# A minibinder against protein E6 of human papillomavirus type 60

Target sequence: MQMEEDRFPTTVADYCSEFDIPLKDLKLKCVFCRFYLTEQQLAAFYIKNLKLVWKNRYCFACCTPCLRLTAKFEAENYFQCMCKGEVLEVLTRIPLSSLSVRCFDCLTLLSFAEKIDCIISGQNFYLVRGRWRSYCRNCIEK

Starting binder: PEKLTPRQLEILERLLPVFARALASGDLDEPEEVAALVEEYARAGGAEEKNAVLVRVKAFVDRYFRRYLDRMQQ

Predicted structure:
């Protein structure tokens, strides 16, 4: 029986709230490069709805360059299939509003409106390591 | 023997220096494995030898992703 880690915050907001620390004072290292994130990189991590990673009692996030590099690695190595958005709800049996889709390039979590934008613009939805990818508004403009 | 595509090679060649820089932190997972991969890549004399080292880098990165990146995307 494992009775761990329900006590550790998994979002930047929860970390700041639980440890009573303002976001501007929060210093976290990147899980990959082990450099501290800049304030801008930490804000970007937060806005992408990415979860904090705990190694024992040490908390990590991921800097923007490493996020993009790891997104590329996953795409090249773990691509499974792709489909058009029109069939996505039938294929997954999940309503589009509830389906988690992240950006192929930057890993931000797409809003419902962004998922609709992808469908209307004819973008593919890619399955990568069991997770769906398309393009956020910033990356869709190419 | 696994042959990496040009895109896989490019990505792995960019990832290896990231982990090499992280060695200075003193708390990297498996620092000896990373150091060996960096050294072997530097000593590789040609494309075939570099490909072989990068296949091992790919395996390391895959393990690292199973520990950490999946959790970030929940």
């Amino acid at each position: 029986m494992q009775m761990e880690e329900d006590r550790f915050p998994t979002t930047v907001a929860d970390y700041c709230s639980e440890f009573d620390i303002p976001l501007k004072d929060l210093k976290l290292k990147c899980v990959f490069c082990r450099f501290y994130l800049t304030e801008q990189q930490l804000a970007a991590f937060y806005i992408k709805n990415l979860k904090l990673v705990w190694k024992n009692r040490y908390c990590f996030a991921c800097c923007t360059p490493c996020l993009r590099l790891t997104a590329k690695f996953e795409a090249e190595n773990y691509f499974q299939c792709m489909c058009k958005g029109e069939v996505l709800e039938v294929l997954t049996r999940i309503p589009l509003s509830s389906l988690s889709v992240r950006c192929f390039d930057c890993l931000t979590l797409l809003s419902f409106a962004e998922k609709i934008d992808c469908i209307i613009s004819g973008q593919n939805f890619y399955l990568v390591r069991g997770r769906w990818r398309s393009y956020c508004r910033n990356c869709i403009e190419k | 023997p696994e042959k990496l595509t040009p895109r896989q090679l490019e990505i792995l060649e960019r990832l290896l220096p990231v982990f090499a820089r992280a060695l200075a932190s003193g708390d990297l997972d498996e620092p000896e494995e990373v150091a060996a991969l960096v050294e072997e890549y530097a000593r590789a004399g040609g494309a075939e030898e570099k490909n072989a080292v990068l296949v091992r880098v790919k395996a390391f990165v895959d393990r690292y992703f199973r520990r950490y990146l999946d959790r970030m995307q929940q």

All structures and binding effects described here come from computation, not measurement.

## The binder's helices

Step 1 makes the binder substitutions R21Y, S25Y and Q73F, and their predicted effect on binding is neutral. On helix 1, Y25 reaches target F35 as position 21 largely lets go of it. On helix 3, the ring at position 73 gains target L50 and L107 but cannot keep glutamine's hydrogen bonds to target E74 and R133. These trades may cancel, and the start remains the running best.

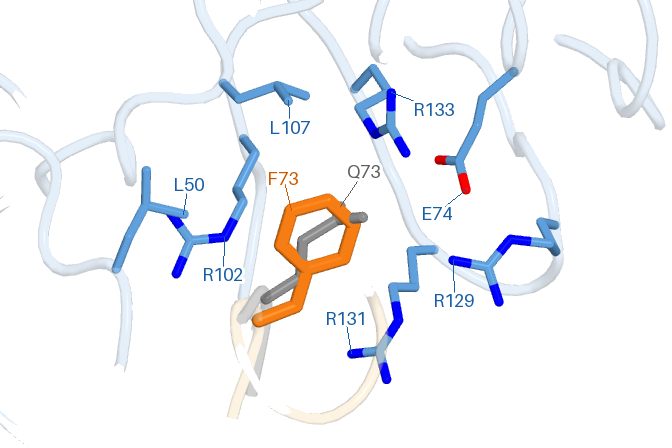
Q73F is shown near target L50, E74, R102, L107 and R133, with the old side chain gray, the new one orange and target residues blue. Dashes in these pictures mark polar contacts in a single prediction; a bond that most other predictions lack is treated as absent in the text.

In step 2, predicted binding with L28Q, F65S and L69N worsens sharply. Binder F65 and L69 both rest against target F32, T70 and E74, and their polar replacements give up most of that packing. New hydrogen bonds from Q28 to target R34 and from N69 to target E74 apparently cannot repay the combined loss.

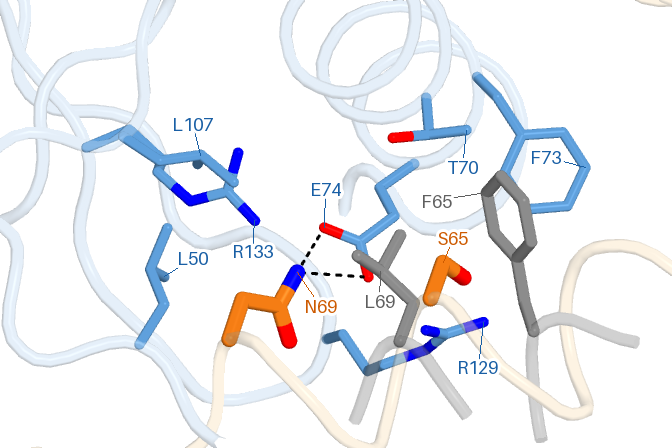
F65S and L69N are shown with target T70, F73 and E74.

As for V18I, L28M and D62S in step 3, modelled binding is essentially unaffected, so none is kept. Binder I18 exchanges target F32 for C66, and binder M28 stays peripheral. S62 preserves the hydrogen bond to target Y78 without the salt bridge to target R129, suggesting that bridge is dispensable.

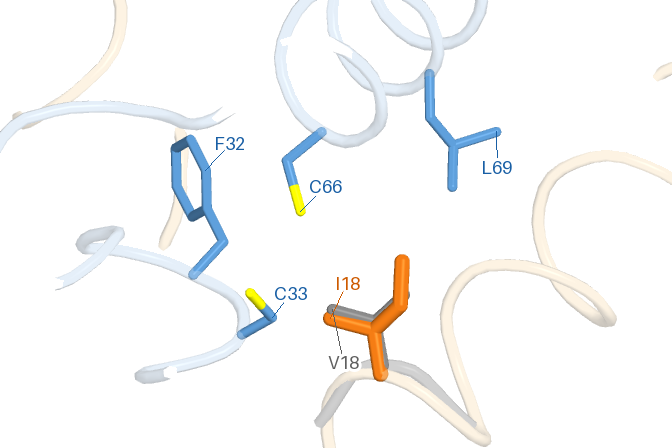
V18I is shown with target F32, C33 and C66.

In step 4, the predicted effect of I11T is slightly favorable. Threonine retains the packing against target K72 and F73 and hydrogen-bonds to target E76, which isoleucine can only lean on. A hydroxyl plausibly suits this partly charged patch, and the variant becomes the running best.

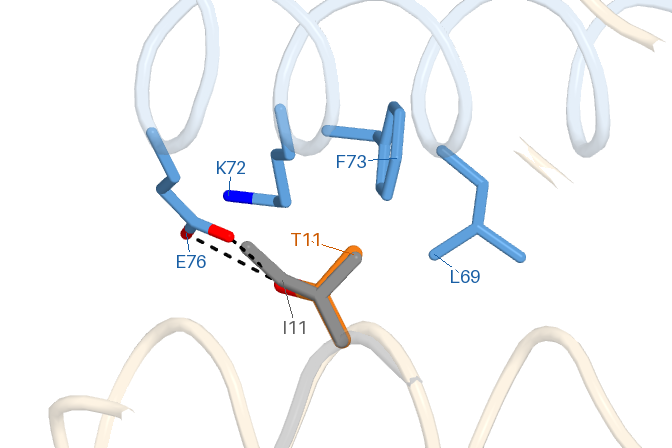
I11T is shown with target K72, F73 and E76.

Computed binding with D62V, Y68V and D70E holds in step 5. Binder V62 loses the hydrogen bond to target Y78, but V68 still meets target V31 and V53, and E70 still pairs with target R129. Preserving those two roles may be enough to break even. The running best is unchanged.

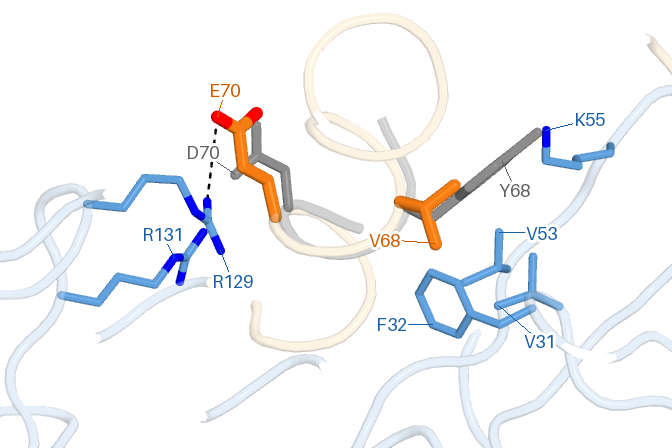
Y68V and D70E are shown with target V31, V53, R129 and R131.

## The binder's loop and the helical contacts

With D27S in step 6, predicted binding is about the same, and the substitution is set aside. This loop position keeps its backbone hydrogen bond to target R34 while losing the salt bridge there and a backbone bond to target K55. Its negative charge therefore seems unnecessary.

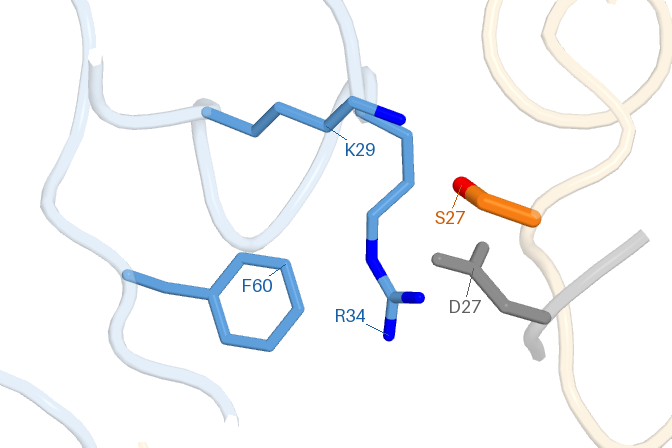
D27S is shown with target K29, R34 and F60.

The modelled effect of D62P, M72I and Q73L in step 7 is unfavorable. Binder P62 loses the hydrogen bond to target Y78, and L73 loses those to target E74 and R133. Binder I72 stays among hydrophobic residues, exchanging target F45 for L50. Proline, lacking a backbone NH, may also strain helix 3, but the three effects cannot be separated.

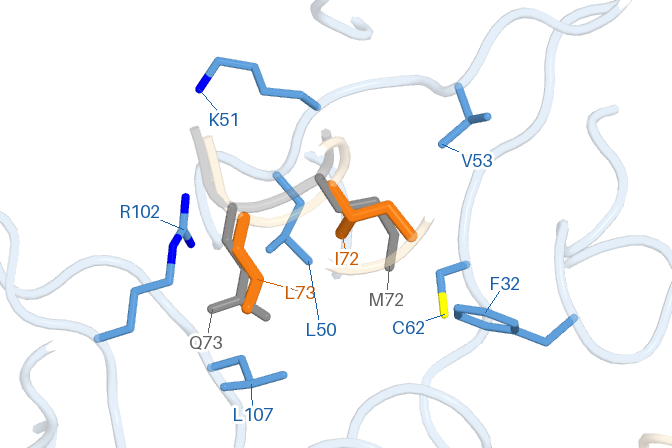
M72I and Q73L are shown with target L50, V53, R102 and L107.

Binding with D27W, K58Q and R71Y is predicted to worsen in step 8. Binder W27 replaces a salt bridge with packing against target R34 and Y58. Binder Y71 lies along target K51, L52 and V53 instead of bonding to the backbone of target W54, and binder Q58 adds a hydrogen bond to target N77. Binder L15 and Y64 lose contacts, so the added rings may shift how the binder sits.

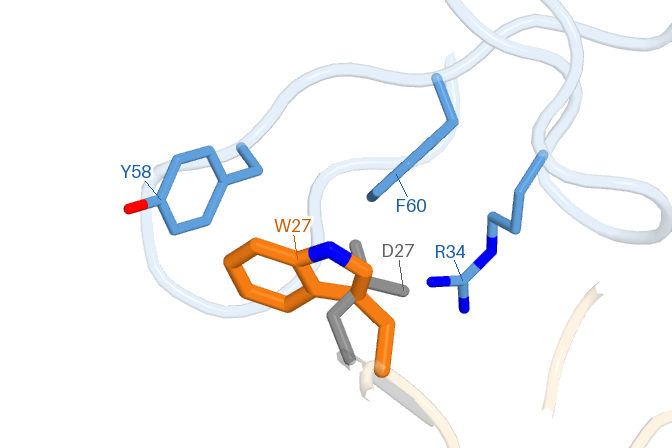
D27W is shown with target R34, Y58 and F60.

As for Q8T, V18M and Y64W in step 9, computed binding suffers badly. Position 8 moves its hydrogen bond from target N77 to E76, and binder M18 extends to target C66. Binder W64 still meets target F32 but loses tyrosine's hydrogen bonds to target V31 and R34. Two enlarged side chains beside target F32 may crowd it.

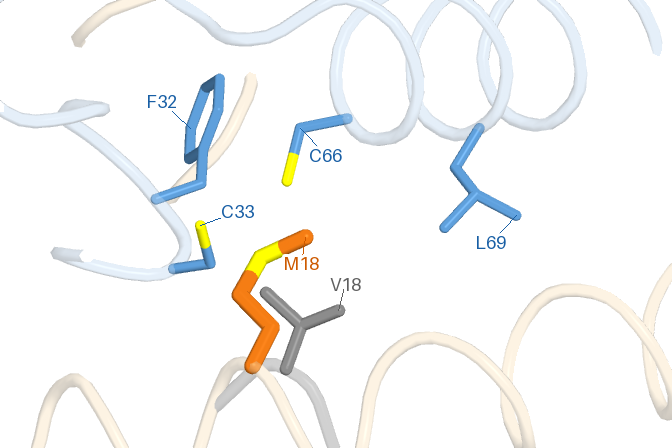
V18M is shown with target F32, C33 and C66.

In step 10, the expected effect of A22I, K58Q and Y68W is unfavorable. Binder Q58 again bonds to target N77, and binder W68 adds target F32 and K55. Position 22, however, leaves target C33 and R34 for F32, while binder V18 also loses target C33. The branched isoleucine perhaps displaces helix 1 from where alanine lets it sit.

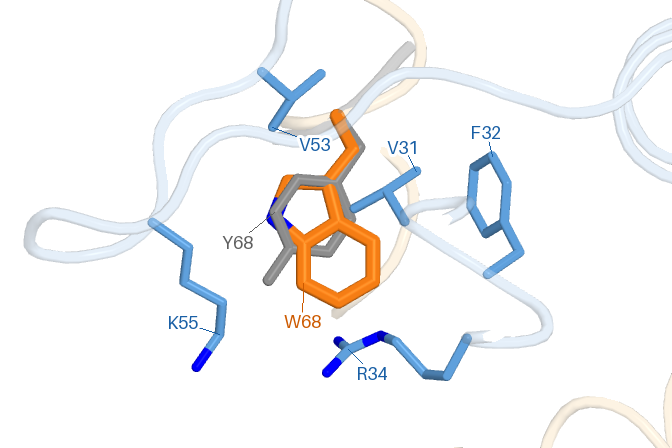
Y68W is shown with target V31, F32, V53 and K55.

Predicted binding with D27S, L28A and R71P improves in step 11, and all three join I11T in the running best. Binder S27 swaps its salt bridge to target R34 for a hydrogen bond and keeps both backbone bonds, while A28 remains marginal. Near the end of helix 3, P71 rests on target V53 in place of a bond to the backbone of target W54. Since D27S alone is neutral, the gain presumably needs at least one of its companions.

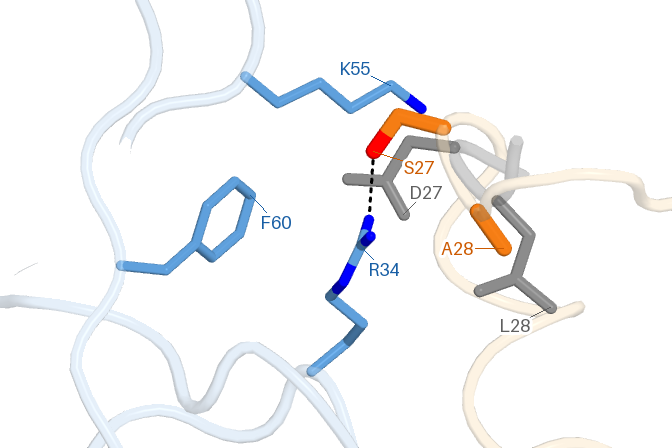
D27S and L28A are shown with target R34, K55 and F60.

## Helix 3 and the target's hydrophobic surface

The computed effect of R14Q, F65N and M72I in step 12 is slightly favorable, and all three enter the running best. Binder Q14 keeps its contact with target L69. Binder I72 gives up target A61 and C62 but retains target F45, L50 and V53, along with the backbone bond to target K51. Binder N65 replaces aromatic packing with hydrogen bonds to target T70 and E74. Unlike serine in step 2, it finds polar partners and still has binder L69 beside it, which may explain the difference.

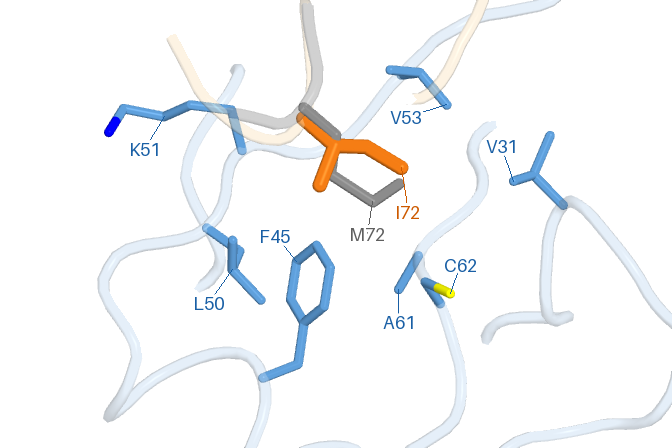
M72I is shown with target F45, L50, K51, V53, A61 and C62.

With K58V, D62V and I72V in step 13, predicted binding suffers greatly. In the running best, K58 lies against target F73 and N77, D62 bonds to target Y78, and I72 occupies the hydrophobic patch. The variant cannot be placed reliably on the target, so its contacts offer no explanation.

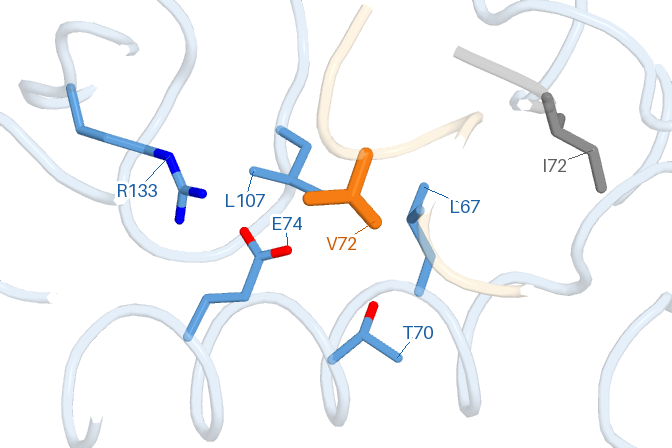
I72V is shown with the old binder overlaid on the new pose, near target L67, T70, E74, L107 and R133.

## Around the target's V31 to F35 loop

In step 14, the predicted effect of V18I alone is neutral. Isoleucine keeps valine's contacts with target F32 and C33 and adds C66, while binder A22 loses target C33. The extra carbon seems to bring no net benefit, and valine stays.

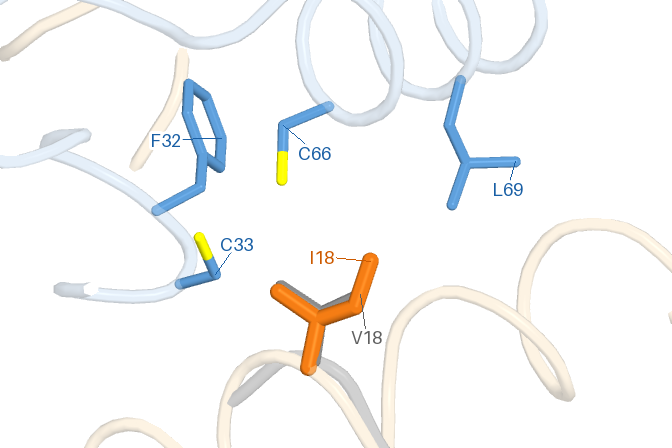
V18I is shown with target F32, C33, C66 and L69.

Modelled binding with A22W worsens sharply in step 15. Alanine fits against target C33 and R34, whereas tryptophan retains only the latter. Binder V18 and F19 also lose target F32, and binder L15 loses target F73. This single substitution suggests that bulk at position 22 levers helix 1 away, consistent with step 10.

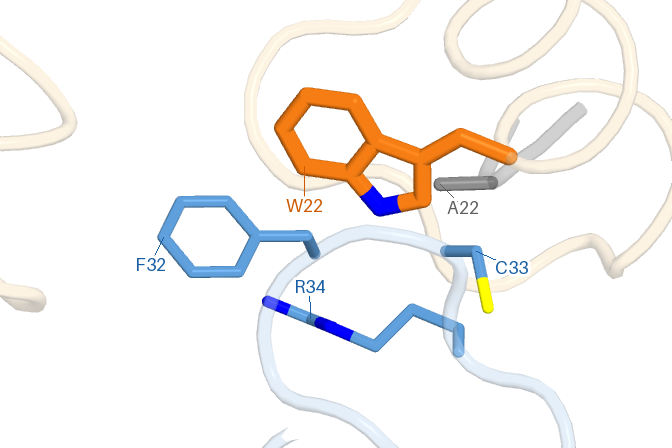
A22W is shown with target F32, C33 and R34.

As for Y64M in step 16, predicted binding is largely unaffected, and tyrosine is retained. Methionine only grazes target F32 and loses the hydrogen bonds to target V31 and R34. Those bonds thus appear dispensable here, making their loss an unlikely sole cause of the result in step 9.

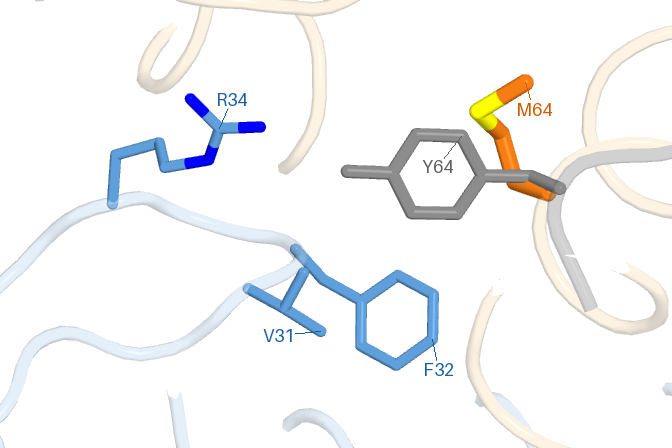
Y64M is shown with target V31, F32 and R34.

In step 17, the expected effect of S25Y is neutral. Tyrosine keeps target R34 and adds F35, as in step 1, but binder A22 loses target C33. Gain and loss may balance, and serine stays.

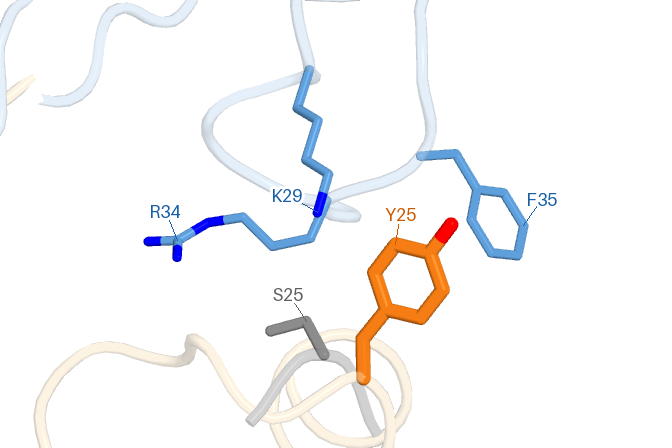
S25Y is shown with target K29, R34 and F35.

## The whole interface

The best design of the series is that of step 12, carrying I11T, R14Q, D27S, L28A, F65N, R71P and M72I. It is predicted to bind far better than the start, with a confidently modelled interface.

Final binder: PEKLTPRQLETLEQLLPVFARALASGSADEPEEVAALVEEYARAGGAEEKNAVLVRVKAFVDRYNRRYLDPIQQ

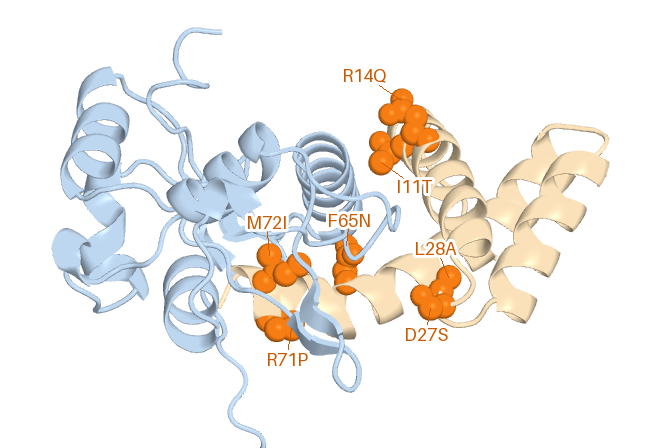
The final complex shows the target in pale blue and the binder in pale orange, with side chains that differ from the start as orange spheres.

On helix 1, the predictions favor a hydrophobic face, with binder L12, L15, V18 and F19 covering target F32, C33, L69 and F73, although only position 18 is varied. Valine or isoleucine suits that position, threonine suits position 11 beside target E76, and a small alanine suits position 22. In the loop, the favored design uses serine at 27 and alanine at 28, with the unvaried D29 pairing with target R34 and K55.

On helix 3, they favor isoleucine or methionine at 72 against target F45, L50 and V53, with nonpolar contact from binder positions 68 and 71. Position 65 can use either phenylalanine's packing or asparagine's hydrogen bonds, alongside leucine at 69. Binder K58, D62 and Q73 remain in place, while position 64 accepts tyrosine or methionine.

The clearest thing to avoid is bulk at position 22. Grouped substitutions also argue, less specifically, against stripping the packing from 65 and 69 together, enlarging 18 and 64 together, adding rings at 27 and 71, placing proline at 62, and using valine at 58, 62 and 72 at once. Overall, the predictions favor modest side chains that let both helices stay close to the target.